Fitting a minibinder to a phage tail assembly protein

A protein surface that mixes oily and charged side chains poses a chemical problem. Covering the oily groups is favorable, but covering a charge strips away its water, a cost that a polar partner has to repay. The target here, a phage tail assembly protein from Enterobacterales, carries both kinds of group, and the binder is a helical minibinder of 92 residues. All structures and binding effects come from computation and may be mistaken.

Target sequence: MEKHALLYGVKVGDKVHTDFMVRIPVVRDTIEALRLTDEACGTTEGAAAGMYYRVAVMAQAITALGDLPKEAITPELLLDELNDDDFDIIDAQIEAIKKKRMDSNSSSAVTEPSSSPSDGTASASSKSAE

Starting binder: SLERKIRELRREFRELRRRASRMSRKEFFREYAEILDEIEANIPRVRTRRQYEMLARLLREIREFLERNSRFRFMAWYVEKLEDKLERHYNS

Co-folded model of the target and the binder:
Amino acid sequence: MEKHALLYGVKVGDKVHTDFMVRIPVVRDTIEALRLTDEACGTTEGAAAGMYYRVAVMAQAITALGDLPKEAITPELLLDELNDDDFDIIDAQIEAIKKKRMDSNSSSAVTEPSSSPSDGTASASSKSAE
Amino acid sequence: SLERKIRELRREFRELRRRASRMSRKEFFREYAEILDEIEANIPRVRTRRQYEMLARLLREIREFLERNSRFRFMAWYVEKLEDKLERHYNS
């Protein structure tokens, strides 16, 4: 996994954490994000819960943020300390990983007329985590 | 009437927008979320093309403001969800 840099970073105590690593969220990440949202907001409905949920999914997807232990990478930390430009940087990196995986998958037998369904359909259905 | 409610929500948003530069992100978020929840609650009431166009225009105005403001841009995706919900409702 490649490390990437935030523009402003996340301050915890006296340290600003600027390096991050991220992966594509999976269904378990979205389930955990829903649980966290319900716990924090008392509901999973409405604008406030929806936005908390989006931040919670990102918190699950971040595999490294500076020196922080994984359990410190919480939706609250991101809501309080992550700049919107840095949010976009992390989000863009997730999208870049998705694009790279899609390009890699398309180099297999996808271009041949085979008995398998179109891989494009299967790939589209795997986007539910976004 | 629904048209009067939409005009009220537009006024509330424009007042919020006017104060946004003097508000913390958390203060703005609270008022913004209330406006969006009220918009969402009124989507099922949309019946006519005029009502649809008025509410769609309000949502677009909100989204464009959020997208242009780096402090709030992350909040715009919920407006996009409401735009989709409105379109699905009206075209169902």
């Amino acid at each position: 996994m490649e490390k990437h840099a935030l523009l402003y970073g996340v301050k915890v105590g006296d340290k600003v954490h600027t390096d991050f690593m991220v992966r594509i969220p999976v269904v378990r990440d979205t389930i955990e994000a829903l649980r966290l949202t319900d716990e924090a907001c008392g509901t999973t409905e409405g604008a406030a819960a929806g936005m908390y949920y989006r931040v919670a999914v990102m918190a699950q997807a971040i595999t490294a943020l500076g020196d922080l232990p994984k359990e410190a990478i919480t939706p609250e930390l991101l809501l309080d300390e992550l700049n919107d430009d840095d949010f976009d940087i992390i989000d863009a990196q997730i999208e870049a990983i998705k694009k790279k995986r899609m390009d890699s998958n398309s180099s297999s037998a996808v271009t041949e007329p085979s008995s398998s369904p179109s891989d494009g359909t299967a790939s589209a259905s795997s986007k539910s985590a976004e | 009437s629904l048209e009067r409610k939409i005009r009220e929500l537009r006024r509330e948003f424009r007042e919020l927008r006017r104060r946004a530069s003097r508000m913390s992100r958390k203060e703005f978020f609270r008022e913004y979320a209330e406006i969006l929840d009220e918009i969402e609650a009124n989507i099922p009431r949309v019946r006519t093309r005029r009502q649809y166009e008025m509410l769609a225009r309000l949502l677009r105005e909100i989204r464009e403001f959020l997208e242009r403001n780096s402090r709030f841009r992350f909040m715009a995706w919920y407006v996009e969800k409401l735009e989709d919900k409105l379109e699905r409702h009206y075209n169902s």

Each variant mutates the current lead and is compared with it. The first lead is the starting binder, which the model cannot place reliably on the target, so its residues have no known contacts.

The first variant, R25V, replaces a long, charged arginine in the binder's second helix with a small, branched valine. The predicted effect is negative. The binding position stays uncertain, and the mutation is dropped.

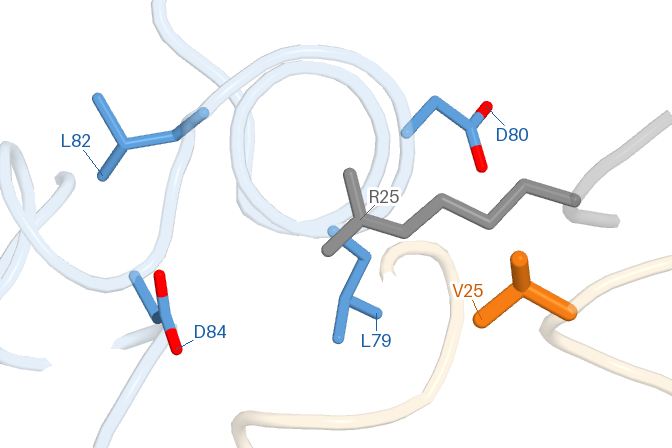
R25V near target Leu79, Asp80, Leu82 and Asp84, with the old side chain in gray, the new one in orange and target residues in blue. Only one of the repeated predictions is pictured each time, with dashes for its possible hydrogen bonds; some don't hold up in repeat predictions, and the text doesn't count them.

L36R adds a charge to the second helix, while F74V removes an aromatic ring from the fourth. This pair is less likely to bind, by the model. No dependable complex emerges, and the two effects cannot be separated.

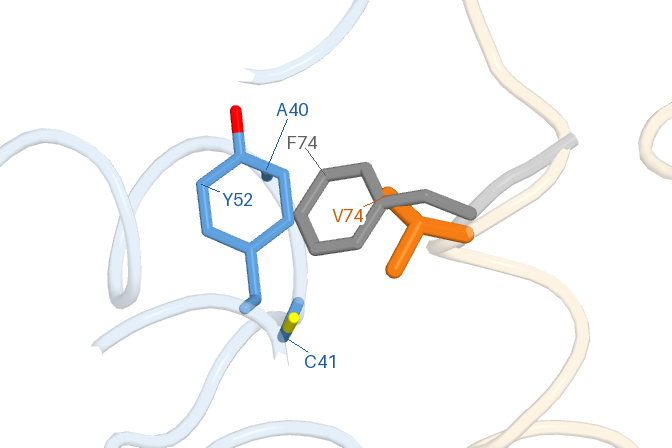
F74V with target Ala40, Cys41 and Tyr52, the old binder laid onto the new pose.

R73M exchanges a positive charge in the fourth helix for a flexible, nonpolar chain. The result is a predicted loss, with no trustworthy contacts to explain it.

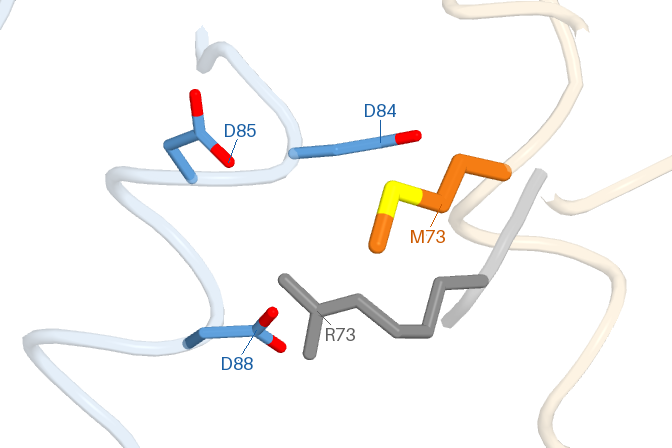
R73M with target Asp84, Asp85 and Asp88.

K26F puts an aromatic ring in place of a lysine in the second helix. The variant is expected to be a weaker binder, and its placement is still unresolved.

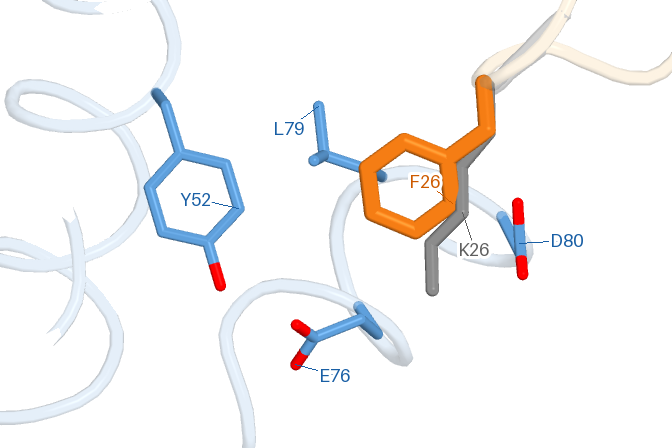
K26F with target Tyr52, Glu76, Leu79 and Asp80, the old binder laid onto the new pose.

Y78A cuts a tyrosine in the fourth helix back to a methyl group. By the model, binding becomes less likely. Lost packing surface could be responsible, but no reliable structure shows this.

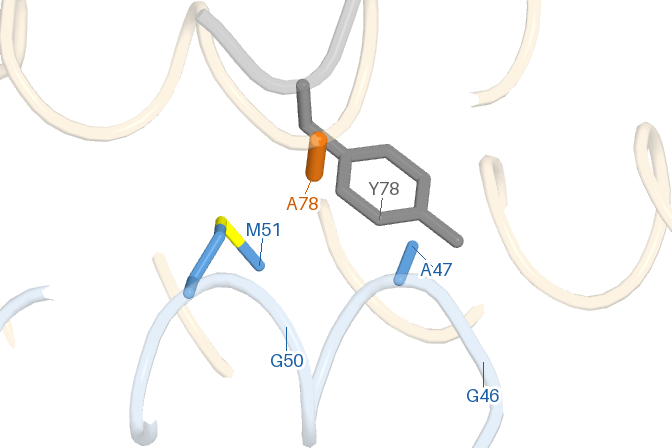
Y78A with target Gly46, Ala47, Gly50 and Met51.

K26E reverses a charge, and the accompanying F74Y adds a hydroxyl to a ring. Together they give a predicted loss. The complex remains undefined, and either could be the cause.

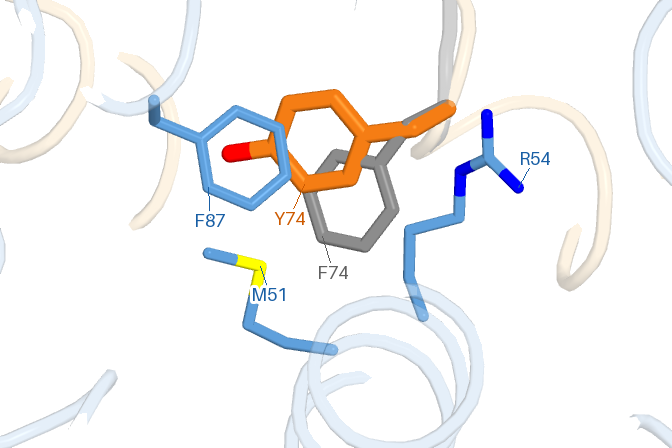
F74Y with target Met51, Arg54 and Phe87, the old binder laid onto the new pose.

R73Y tries an aromatic side chain in place of the binder's Arg73. The predicted effect is negative, again without a settled orientation. Both replacements here remove the charge, which hints that it is useful.

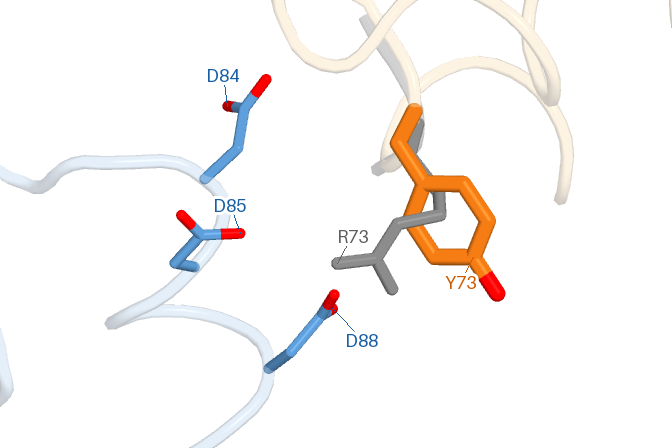
R73Y with target Asp84, Asp85 and Asp88.

L36I keeps the size and oiliness of the side chain but moves its branch nearer the backbone. Predicted binding is about the same, the placement stays doubtful, and leucine is retained.

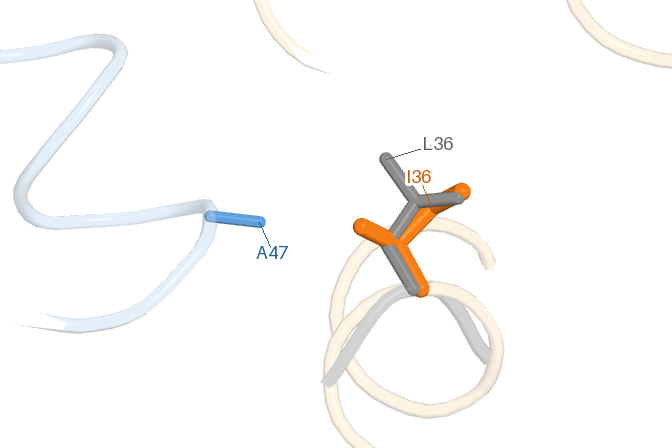
L36I with target Ala47, the old binder laid onto the new pose.

W77P replaces a tryptophan in the fourth helix with proline. This variant is less likely to bind, by the model. It offers no credible contacts, though proline plausibly disrupts the helix because it cannot donate a backbone hydrogen bond.

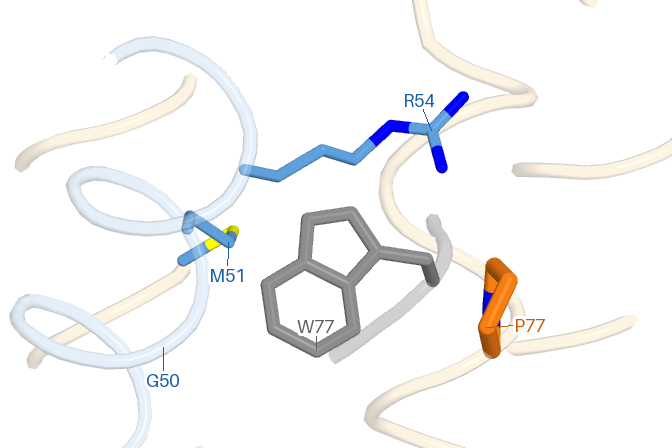
W77P with target Gly50, Met51 and Arg54.

F29L and A33G shrink two side chains a turn apart on the second helix of the starting binder. The pair brings a predicted gain and becomes the current lead. The model now finds a definite arrangement: the binder's Leu29 rests against target Ala48, Met51 and Tyr52, while Gly33 grazes Ala47, Ala48 and Met51. Less bulk may let the helix sit closer to the target, though neither mutation can be credited alone.

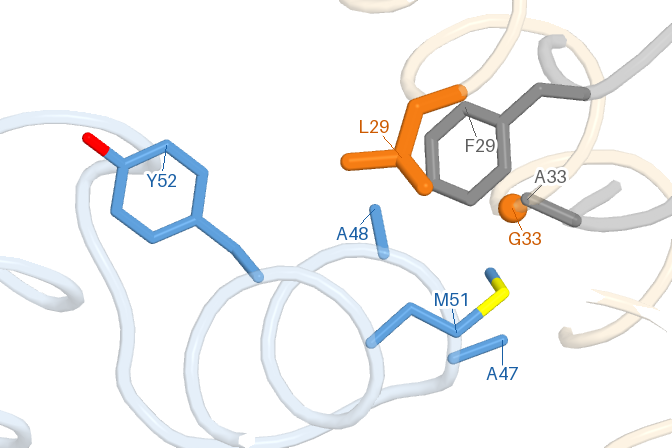
F29L and A33G with target Ala47, Ala48, Met51 and Tyr52.

Y32L alters a second-helix tyrosine that lies against target Met51. The predicted effect is strongly positive, and the mutation is carried forward. Leu32 keeps that contact, and the binder's Leu36 now reaches Met51 too, while its Trp77 loses touch with it. A smaller, wholly nonpolar side chain probably lets the binder fit more snugly around the methionine.

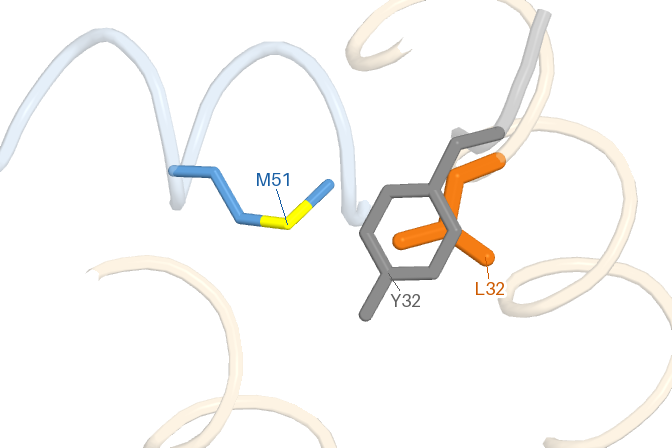
Y32L with target Met51.

Y78L makes the same substitution in the fourth helix, where the binder's Tyr78 covers target Ala47 and Met51. This variant is expected to be a much weaker binder, and the model can no longer position it with confidence. With alanine also unfavorable earlier, the inference is that this spot needs the reach or flat face of the ring. Tyrosine stays.

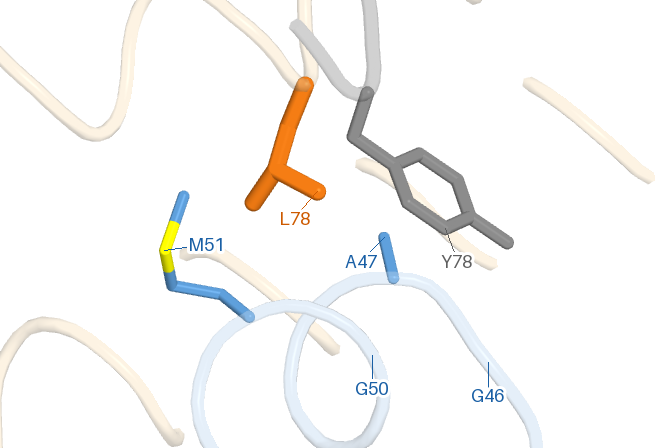
Y78L with target Gly46, Ala47, Gly50 and Met51.

R25L removes a well-connected residue. The binder's Arg25 hydrogen bonds to the backbone of target Leu78, Leu79 and Leu82, leans on Leu79, and forms a salt bridge with Asp84. The outcome is a large predicted loss, so the lead is unchanged. Leu25 keeps only the Leu79 contact. The binder also loses a salt bridge from Lys26 to target Glu76 and the packing of Leu29 on target Tyr52, while its Arg73 trades a backbone hydrogen bond to target Asp84 for a salt bridge. In this lead, the arginine may be holding its neighbors in place.

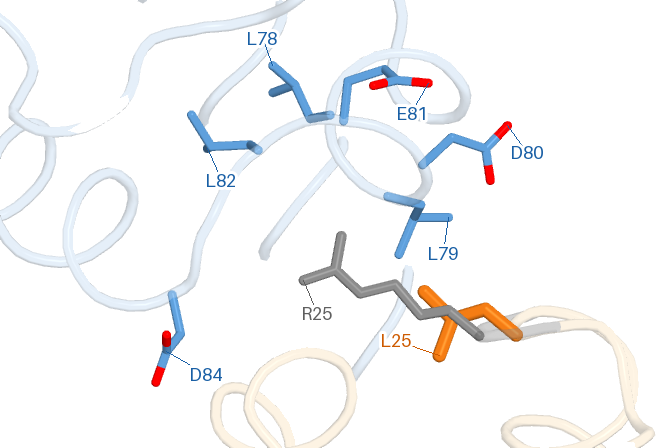
R25L with target Leu78, Leu79, Leu82 and Asp84.

K26F returns, now in a lead where Lys26 pairs with target Glu76. By the model, the variant is more likely to bind, and it takes over as the current lead. Phe26 gives up the salt bridge and nestles against target Ala40, Tyr52 and Leu79. Burying these surfaces is probably worth more than the ion pair. The same mutation was a predicted loss in the starting binder, so the ring seems to help only once the helix is seated.

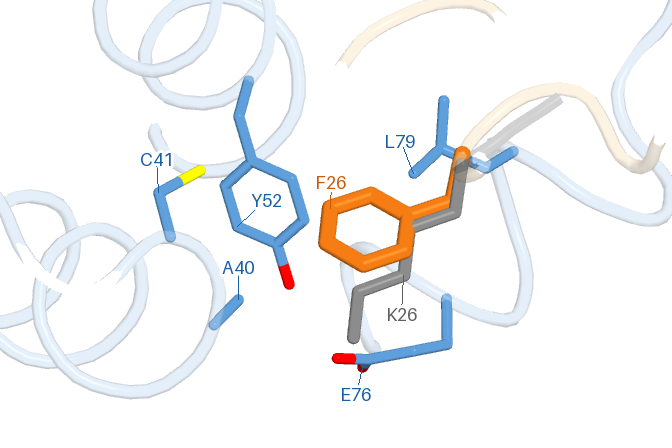
K26F with target Ala40, Cys41, Tyr52, Glu76 and Leu79.

R25V is also revisited. At this stage Arg25 still hydrogen bonds to the backbone of target Leu78, Leu79 and Leu82 and contacts the Leu79 side chain, but lacks its salt bridge. The predicted effect is positive, and valine is kept. Val25 touches only Leu79. The binder's Ser70 now meets target Asp84, and its Arg73 exchanges a backbone hydrogen bond to that aspartate for a salt bridge. Both earlier replacements of Arg25 were made without Phe26, so the ring may supply the anchoring that makes the arginine dispensable. Valine may also fit better than leucine, but the two are never compared in the same lead.

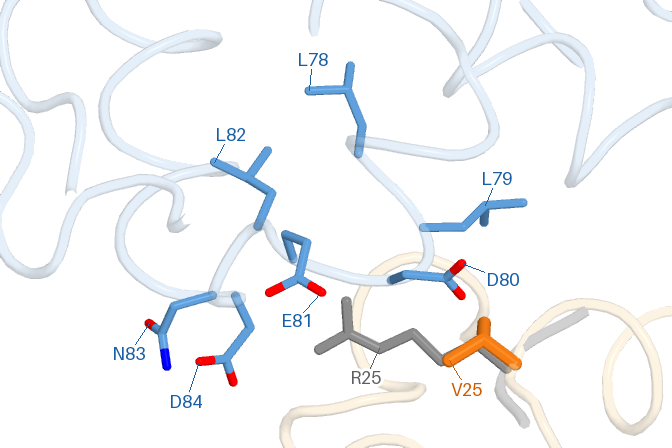
R25V with target Leu78, Leu79, Leu82 and Asp84.

R30Q neutralizes a second-helix arginine that only brushes target Ala48. The model expects essentially no change in binding, and arginine remains. Gln30 lightly touches target Ala40, Cys41 and Ala48, suggesting a rim position that contributes little.

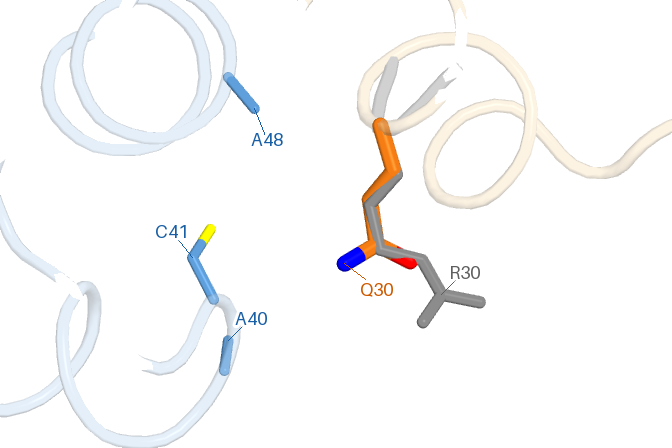
R30Q with target Ala40, Cys41 and Ala48.

F26Q and M75K make two nonpolar positions polar. The binder's Phe26 sits against target Ala40, Tyr52 and Leu79, and its Met75, in the fourth helix, against Met51. A large predicted loss follows, and the pair is discarded. No reliable complex remains. Polar groups are probably costly against these oily surfaces, although each mutation's share is unknown.

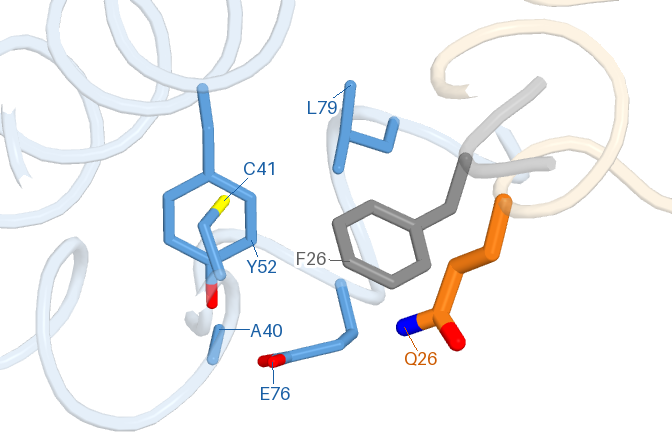
F26Q with target Ala40, Cys41, Tyr52, Glu76 and Leu79.

The best design overall carries R25V, K26F, F29L, Y32L and A33G, all in the second helix. It is expected to be a much stronger binder than the start, and its interface is modelled with confidence.

Final binder: SLERKIRELRREFRELRRRASRMSVFEFLRELGEILDEIEANIPRVRTRRQYEMLARLLREIREFLERNSRFRFMAWYVEKLEDKLERHYNS

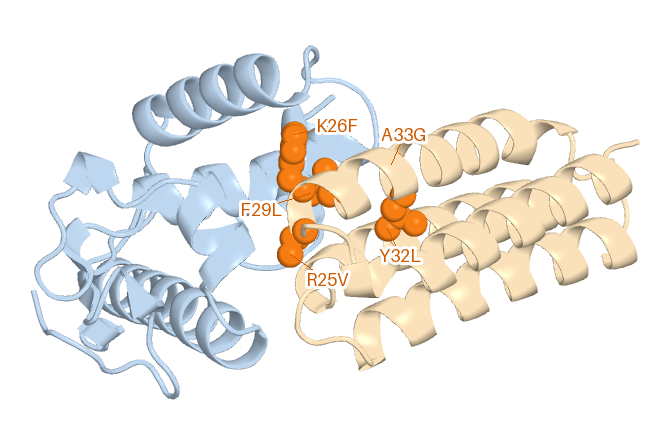
The final complex, with the target in pale blue, the binder in pale orange and the side chains that differ from the start as orange spheres.

The predictions favor a nonpolar enclosure around target Met51. The binder's second helix supplies compact leucines at 29, 32 and 36, with a tiny glycine at 33, and its fourth supplies Met75, Trp77 and Tyr78. Nearby, the binder's Phe26 covers target Ala40, Tyr52 and Leu79, and with that ring present a small valine suits position 25. The binder's Phe74 extends the packing to target Val55, Leu79 and Phe87.

Charge is favored where it has a polar partner. The binder's Arg73 forms salt bridges with target Asp84, Asp85 and Asp88, and its Asp37 hydrogen bonds to the backbone of target Ala47, while position 30 accepts arginine or glutamine. The predictions argue against a bulky tyrosine at 32, a smaller side chain at 78, proline at 77, loss of the charge at 73, polar residues at 26 and 75 together, and removal of Arg25 before the neighboring packing is in place.